Mutational analysis of an antibody Fv against a DUF4242 domain-containing protein

The target was a bacterial DUF4242 domain-containing protein, possibly a single domain of it. The site comprised helical surfaces and adjoining loops, with a hydrophobic patch and a cluster of charged residues.

Target sequence: MQKYMVSHQLPSGLTREQICQVAEASQQGPEVLGYRSFINLSEGKAFCVLEADSREALAAWFDKLELPYDDIIPVEFEGERGVIEEVMALSTT

Starting Fv: VH: QVQLVQSGAEVKKPGASVKVSCKASGYNFDDPGMHWVRQAPGQGLEWMGYINPRFGFTKYNEKFKGKATMTSDTSASTAYMELSSLRSDDTAVYYCARGGDDYFAFAYWGQGTTVTVSS VL: DIVMTQSPSTLSASVGDRVTITCKASQSVYDDLAWYQQKPGKAPKLLISDASTLQSGVPSRFSGSGSGTEFTLTISSLQPDDFATYFCQQNYQTPYTFGQGTKLEIK

Folding the sequences together gives this model.
């Protein structure tokens, strides 16, 4: 599996309880494993980092959940507090 | 027991707008989204997009972005599709549809709303 | 966009015939393929989901097969009620797309 960053535009008025339900449904599946989400409900934006076998598999996953997305971008590097590290591709056997 | 009842036929002039409604009954808490499908006279079927009324998520086929606007009123169990800047080639039957057990295999369809655009 | 191509576009057959309609996808849609029947003036009716799952209330003479890029709808013994237009649809990835349709006519 490979790590992807996904951006979402969220509708106005989405509650914390609703975003929790969306996250529970979207962040773990047979082909998808959630890593981290960054969410601002008042601005209507979410950024999620997930692992999936391909961009296409991740797009199909979001379509099945009726969860629209703007971009799906493979993650090459991650930074934490200014320390940048290359992301290693994940394999499943 | 799911039933989808659409608003009646519409005749419009070019440049006008129309809002088609789709009232659902037999509604459950875990309802799939409402999809809209177009069929021009003597033509095949085109998926236009969906609205998920529970969360308000929408997605549009690129072909219909700017033409169609999908909304819902959860308290009335009704989905809406508005078509703007109508042209003669917008003449079609417009269906609402939703999944059953397979959310994207459309087990339930409205009866269709004929929109006719003529000068 | 995933292009769905049906063949034939028109099929003439007699009551009792076995008929086969094919649907090809421009890329793999796995098993995410549905078949619909539509009669004039009516909404489409779902016959088959997930390539081969027969819907409740659909006669057992209808069957679906295939996966990936090639799919088949079969009617084992054609009845008068089966003369209609048939559509395949992929529901793997948006935009969901339909085949152009196959009109099944009386010979």
């Amino acid at each position: 599996m490979q790590k992807y960053m996904v951006s979402h535009q969220l509708p106005s008025g989405l509650t914390r309880e609703q975003i929790c339900q969306v996250a529970e449904a979207s962040q773990q599946g047979p082909e998808v494993l959630g890593y981290r989400s960054f969410i601002n409900l008042s601005e209507g934006k979410a950024f999620c980092v997930l692992e999936a076998d391909s961009r296409e598999a991740l797009a199909a996953w979001f379509d099945k959940l009726e969860l629209p997305y703007d971009d799906i971008i493979p993650v090459e590097f991650e930074g934490e507090r200014g320390v940048i590290e290359e992301v290693m591709a994940l394999s499943t056997t | 027991q799911v039933q989808l009842v659409q608003s009646g036929a519409e005749v419009k002039k070019p440049g006008a707008s129309v809002k088609v409604s789709c009232k659902a009954s037999g509604y459950n808490f875990d309802d799939p989204g409402m999809h809209w499908v177009r069929q021009a006279p003597g033509q095949g079927l085109e998926w236009m997009g969906y609205i998920n009324p529970r969360f308000g998520f929408t997605k549009y086929n690129e072909k219909f972005k700017g033409k169609a606007t999908m909304t819902s009123d959860t308290s009335a169990s009704t989905a809406y599709m508005e078509l703007s800047s109508l042209r003669s080639d917008d003449t079609a039957v417009y269906y609402c549809a939703r999944g059953g057990d397979d959310y994207f295999a459309f087990a339930y369809w409205g009866q269709g709303t004929t929109v006719t655009v003529s000068s | 966009d995933i292009v769905m191509t049906q063949s034939p576009s028109t099929l003439s057959a007699s009551v009792g015939d076995r008929v086969t309609i094919t649907c090809k996808a421009s890329q793999s849609v796995y098993d995410d393929l549905a078949w619909y029947q539509q009669k004039p003036g009516k909404a489409p009716k779902l016959l088959i989901s997930d390539a081969s799952t027969l819907q409740s209330g659909v006669p057992s003479r209808f069957s679906g097969s295939g996966s990936g890029t090639e799919f088949t709808l079969t009617i084992s013994s054609l009845q008068p009620d089966d003369f209609a237009t048939y559509f395949c649809q992929q529901n793997y990835q948006t935009p969901y797309t339909f085949g152009q349709g196959t009109k099944l006519e009386i010979k």

All structures and outcomes here came from computational prediction, and no affinity was measured. Residues are numbered sequentially along each chain, not by an antibody convention.

In the starting model, heavy-chain CDR-H1 and CDR-H2 surrounded target loop residue E66, and CDR-H2 also covered the target's hydrophobic P11, L14, V22, L67 and P68. Both antibody chains met the target helix bearing D63 and K64. Each trial was made from the best design so far, the current lead, and compared with it.

Trial 1. The heavy chain was mutated from K to Y at position 59, in CDR-H2, where the lysine had formed a salt bridge with target D63 and rested against P68. The variant underperformed the starting design in silico and was dropped. It gave no reliable pose, but losing the positive charge beside D63 was a plausible cause.

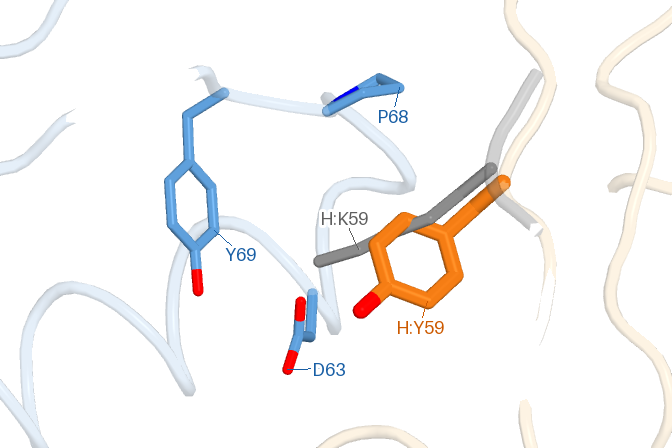
Heavy-chain K to Y at position 59 with target D63, P68 and Y69; close-ups show the old side chain in gray, the new one in orange and target residues in blue. Only one of the repeated predictions is pictured each time, with dashes for its possible hydrogen bonds; the discussion ignores those that don't recur across predictions.

Trial 2. A heavy-chain mutation of F to S at position 55 removed a CDR-H2 ring that lay against target L14, Q18 and V22. This was predicted to destabilize the complex severely and was not kept. The variant could not be placed with confidence; a small, polar serine probably left this largely nonpolar surface uncovered.

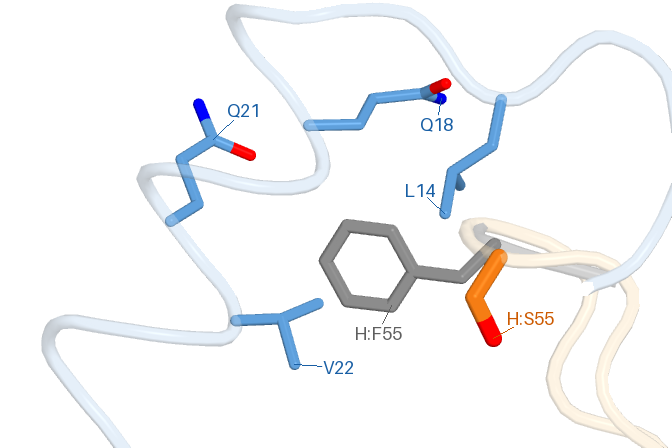
Heavy-chain F to S at position 55, with the variant laid onto the earlier pose beside target L14, Q18, Q21 and V22.

Trial 3. In CDR-L3, the light chain was changed from T to Y at position 94. The threonine had nestled against target D63, hydrogen-bonding to it through both backbone and side chain. The mutation was expected to hurt, so the current lead stood. No dependable structure emerged, though tyrosine may have been too long to put its hydroxyl in the same place.

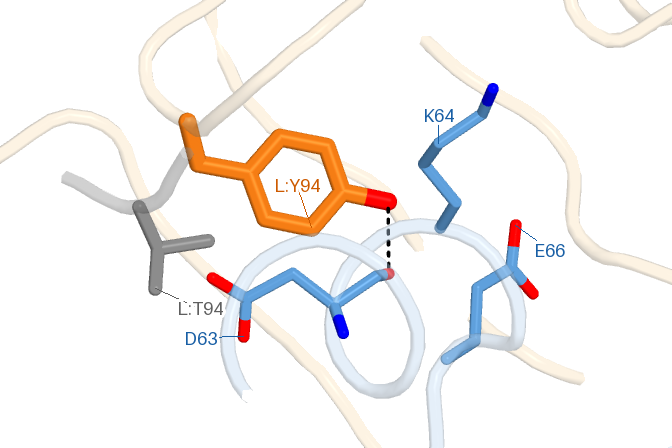
Light-chain T to Y at position 94, shown with target D63, K64 and E66.

Trial 4. Two heavy-chain mutations were combined in CDR-H1: G to L at position 33 and H to F at position 35. The glycine backbone and the histidine side chain had each hydrogen-bonded to target E66. The pair underperformed by a wide margin in silico and was discarded. Its pose was uncertain. Crowding a carboxylate with nonpolar groups was a likely penalty, but the effects of the mutations could not be separated.

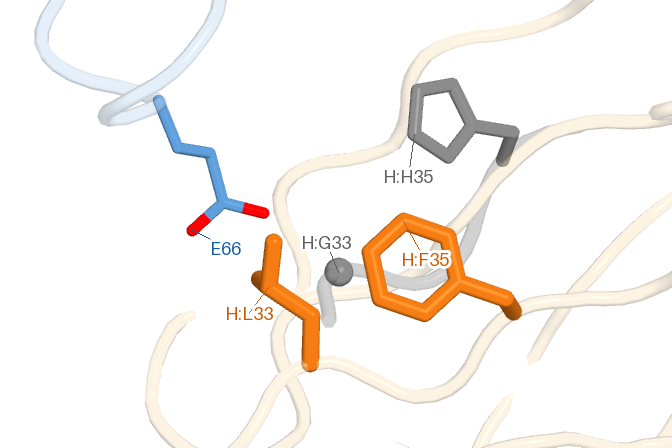
Heavy-chain G to L at position 33 and H to F at position 35, with target E66.

Trial 5. The light chain was mutated from T to V at position 94, replacing the hydroxyl that bonded to target D63 with a methyl group. Valine was predicted to destabilize the complex, and threonine stayed. No trustworthy pose was obtained. Because the residues are similar in size, this result and the tyrosine result together suggested a need for a precisely placed hydroxyl.

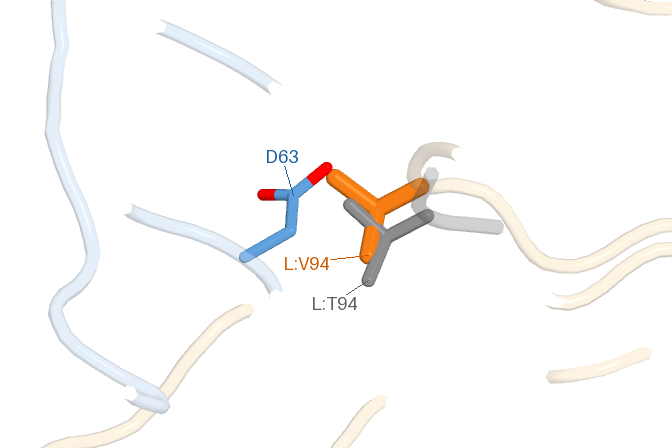
Light-chain T to V at position 94, beside target D63.

Trial 6. Mutating the heavy chain from F to Y at position 55 added a hydroxyl to the ring covering target L14, Q18 and V22. Predicted stability was essentially unchanged, and the current lead was retained. Tyrosine kept that packing and hydrogen-bonded to target Q21, while heavy-chain R54 lost its own bond to Q21. The ring appeared to be what mattered.

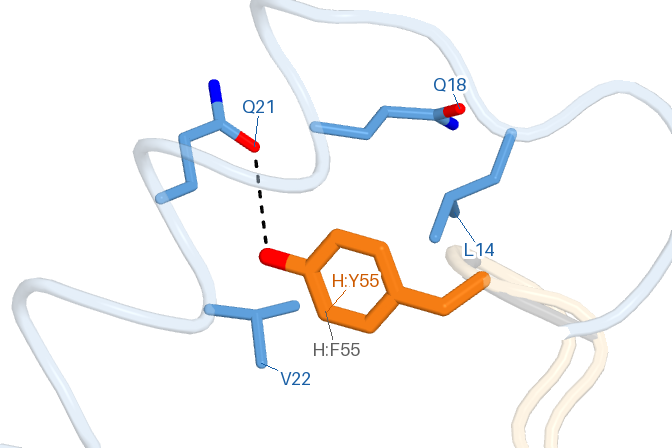
Heavy-chain F to Y at position 55, among target L14, Q18, Q21 and V22.

Trial 7. In CDR-H3, the heavy chain was changed from G to Y at position 99, where glycine had made no consistent target contact. The variant outperformed the current lead in silico and replaced it. The new ring lay against target E66, a contact that heavy-chain F104 gave up. Tyrosine probably filled open space beside the glutamate more effectively.

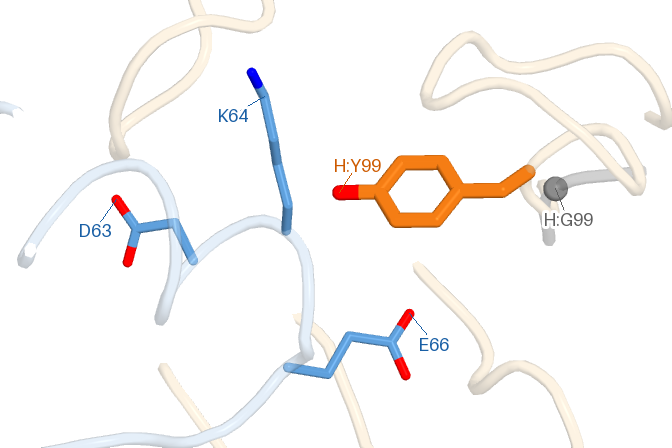
Heavy-chain G to Y at position 99, with target D63, K64 and E66.

Trial 8. The heavy chain was mutated from F to T at position 55, whose ring now touched target L14, Q18, Q21 and V22. The change was expected to hurt and was set aside. The pose shifted, leaving threonine against target P11. Heavy-chain R54 lost its hydrogen bonds to target Q18 and Q21, heavy-chain F57 left target V22, and light-chain D32 approached the like-charged target E31. As with serine, a small residue seemed unable to anchor this region.

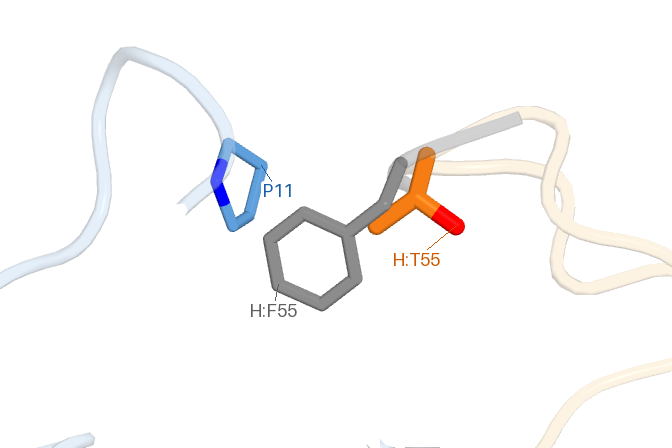
Heavy-chain F to T at position 55 near target P11, with the old binder laid onto the new pose.

Trial 9. A light-chain mutation of Q to L at position 93 replaced a CDR-L3 residue that only grazed target D63. It was predicted to stabilize the complex and was carried forward. Leucine settled against target E56, A59 and A60, where the small alanines likely offered an accessible nonpolar surface. Light-chain Q27 and Y92 also gained hydrogen bonds to target E56, and heavy-chain Y99 reached target K64.

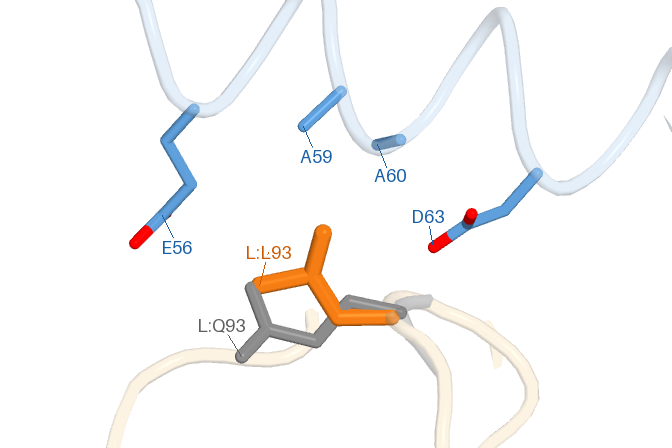
Light-chain Q to L at position 93, alongside target E56, A59, A60 and D63.

Trial 10. The heavy chain was changed from N to T at position 28, a CDR-H1 site with no persistent target contact. The variant performed about as well as the current lead in silico and was not adopted. Threonine did not engage the target either, consistent with a position outside the interface.

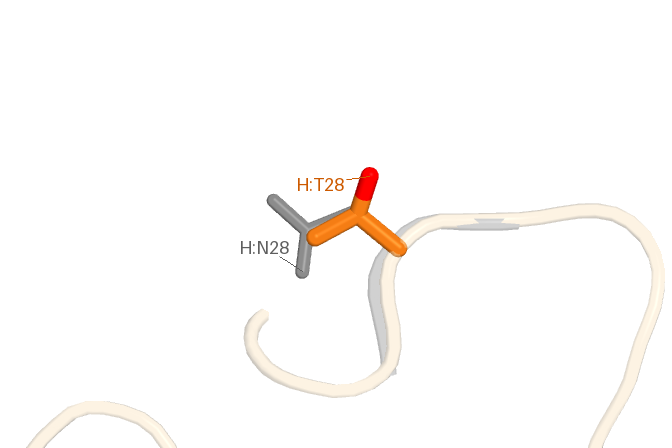
Heavy-chain N to T at position 28, with no target residue near enough to draw.

Trial 11. In CDR-H3, the heavy chain was mutated from F to Y at position 104, where the ring leaned on target K64. This was expected neither to help nor to hurt, and phenylalanine remained. Tyrosine made the same contact, and its hydroxyl apparently added nothing.

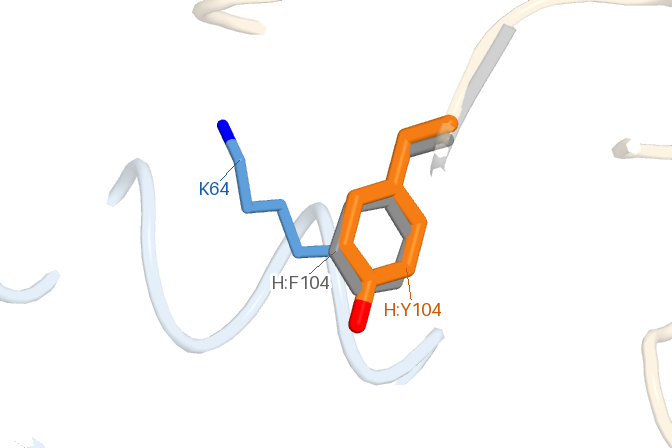
Heavy-chain F to Y at position 104, next to target K64.

Trial 12. A heavy-chain mutation of G to H at position 33 added a side chain where the backbone hydrogen-bonded to target E66. The variant underperformed heavily in silico and was rejected. Histidine packed against E66 and bonded to its side chain and backbone, while heavy-chain Y50 and light-chain Y96 gained bonds to the target backbone. However, heavy-chain N52 and R54 lost their bonds to target E66 and Q18, respectively, and heavy-chain F55 left target Q21. The added bulk may have disturbed CDR-H2 more than the new contacts could repay.

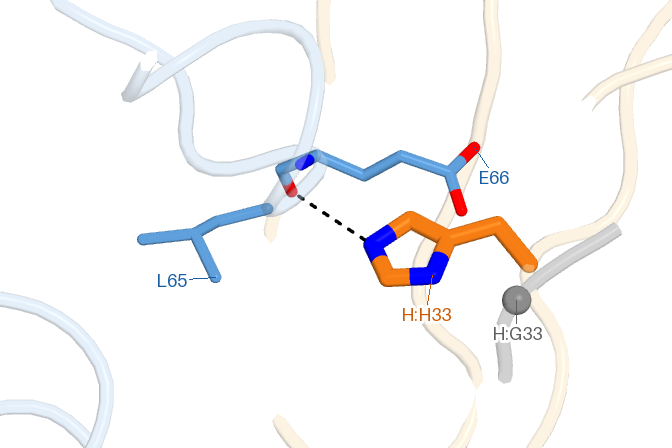
Heavy-chain G to H at position 33, with target L65 and E66.

Trial 13. The heavy chain was changed from P to Y at position 32, a CDR-H1 residue in marginal contact with target E66. No appreciable change in stability was predicted, so the current lead stood. Tyrosine was equally peripheral. Heavy-chain N52 moved its hydrogen bond from the side chain of target E66 to the backbone, and heavy-chain R54 lost its bond to target Q21, at no evident net cost.

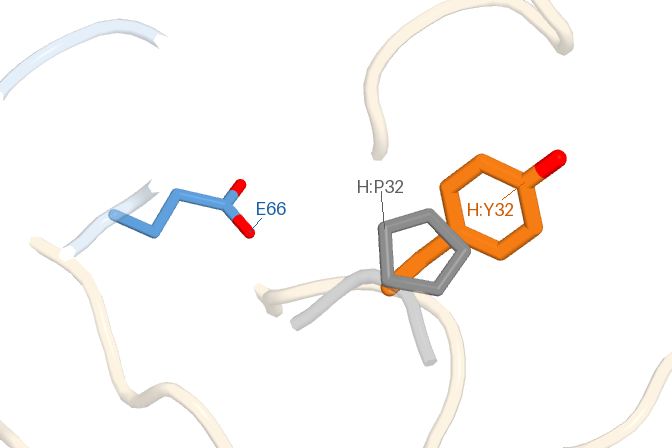
Heavy-chain P to Y at position 32, near target E66.

Trial 14. Mutating the heavy chain from F to E at position 104 put an acid in place of the ring touching target K64. The variant roughly matched the current lead in silico and was not retained. Glutamate formed no lasting contact, even with the lysine. Heavy-chain Y99 lost its packing on target K64 and E66 and a bond it had by then formed to the D63 backbone, while heavy-chain Y50 gained a bond to the target E66 backbone. The contacts did not explain why these losses were tolerated.

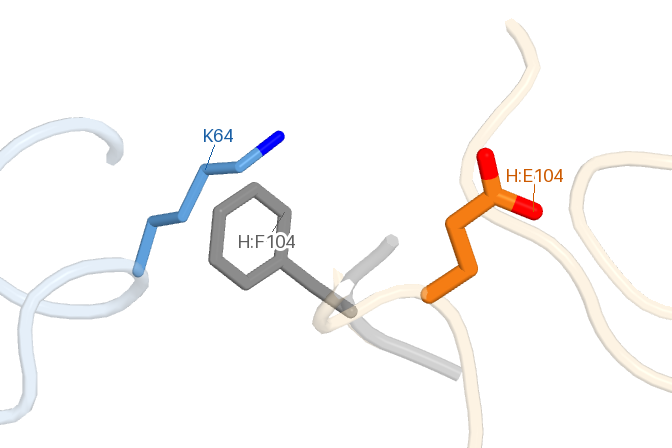
Heavy-chain F to E at position 104, shown with target K64.

Trial 15. Two heavy-chain mutations were made together: P to H at position 32 in CDR-H1 and N to Y at position 52 in CDR-H2. The proline had only brushed target E66, whereas the asparagine had hydrogen-bonded to it. The combination was expected to help and became the current lead. Heavy-chain H32 stayed peripheral, Y52 packed against target E66, and heavy-chain R54 lost its bond to target Q21. Closer aromatic enclosure of E66 was a possible reason, although neither mutation was tested alone.

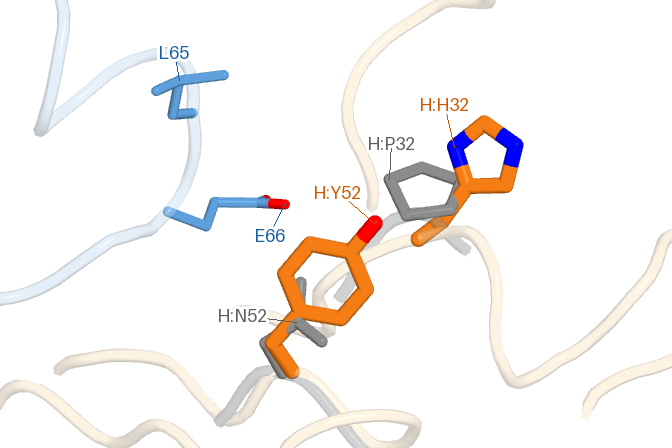
Heavy-chain P to H at position 32 and N to Y at position 52, with target L65 and E66.

Trial 16. The light chain was mutated from L to G at position 93, removing the side chain that covered target E56, A59 and A60. This was predicted to destabilize the complex greatly, and leucine was kept. Glycine scarcely reached target D63. Light-chain Q27 lost its bond to target E56, and heavy-chain Y99 disengaged from target D63 and K64, although light-chain Y96 gained a bond to the D63 backbone. Lost helix packing, perhaps with added loop flexibility, was the likely cause.

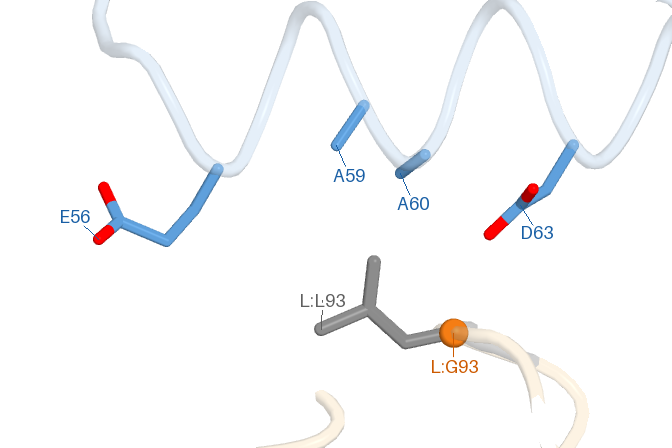
Light-chain L to G at position 93, with target E56, A59, A60 and D63.

Trial 17. The heavy chain was changed from G to K at position 33, the residue whose backbone bonded to target E66. Lysine was expected to hurt substantially and was not carried forward. Despite its complementary charge, it found no steady partner on the target. Heavy-chain Y52 came away from target E66 and heavy-chain Y99 from target D63 and K64, while heavy-chain F57 gained contact with target L14. Like the leucine and histidine variants, this pointed to a lack of room.

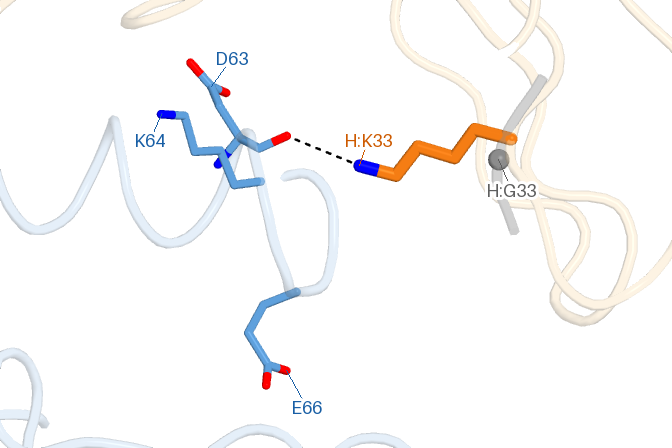
Heavy-chain G to K at position 33, shown with target D63, K64 and E66.

Trial 18. In CDR-H2, the heavy chain was mutated from F to Y at position 57, where the ring sat among target P11, V22, L67 and P68. The variant markedly underperformed the current lead in silico and was dropped. No reliable pose was available, but this hydrophobic pocket may have offered neither space nor a partner for a hydroxyl.

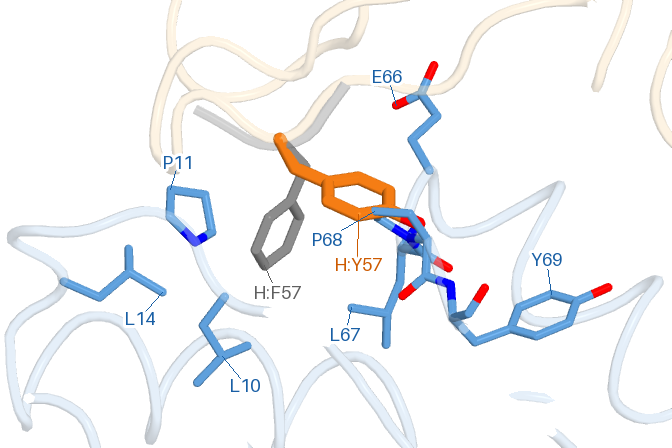
Heavy-chain F to Y at position 57, with the variant laid onto the earlier pose among target residues including P11, L14, L67 and P68.

The best design overall was that of trial 15, which far outperformed the starting Fv in silico. It carried heavy-chain P to H at position 32, N to Y at position 52 and G to Y at position 99, plus light-chain Q to L at position 93. Its interface was predicted with confidence.

Final Fv: VH: QVQLVQSGAEVKKPGASVKVSCKASGYNFDDHGMHWVRQAPGQGLEWMGYIYPRFGFTKYNEKFKGKATMTSDTSASTAYMELSSLRSDDTAVYYCARYGDDYFAFAYWGQGTTVTVSS VL: DIVMTQSPSTLSASVGDRVTITCKASQSVYDDLAWYQQKPGKAPKLLISDASTLQSGVPSRFSGSGSGTEFTLTISSLQPDDFATYFCQQNYLTPYTFGQGTKLEIK

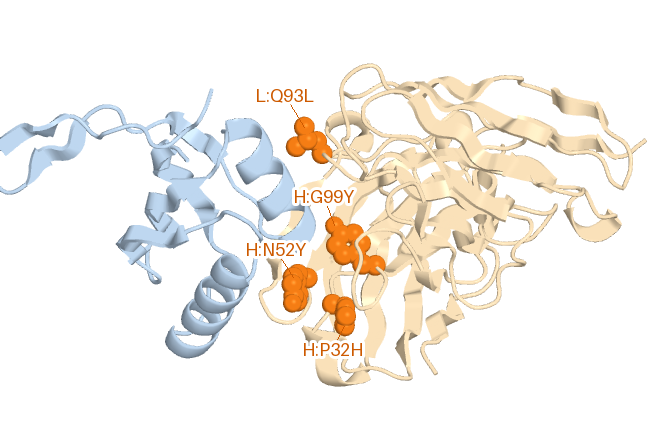
The whole final complex, with the target in pale blue, the binder in pale orange and side chains that differ from the start as orange spheres.

Around target E66, the predictions favored hydrogen bonds from heavy-chain H35 and the G33 backbone, enclosed by tyrosines at heavy-chain positions 50, 52 and 99. On the hydrophobic patch, they favored an aromatic ring at heavy-chain position 55 and phenylalanine at 57. Along the helix, they favored leucine at light-chain position 93 over target A59 and A60, with light-chain T94 supplying a hydroxyl and heavy-chain K59 a positive charge to target D63. Light-chain D32 paired with target K64 but was never varied. Heavy-chain positions 28, 32 and 104 tolerated the substitutions tried.

The predictions disfavored bulk at heavy-chain position 33, small residues at 55, an added hydroxyl at 57 and tyrosine in place of the lysine at 59. In the light chain, they disfavored removing the side chain at 93 or exchanging the threonine at 94 for valine or tyrosine.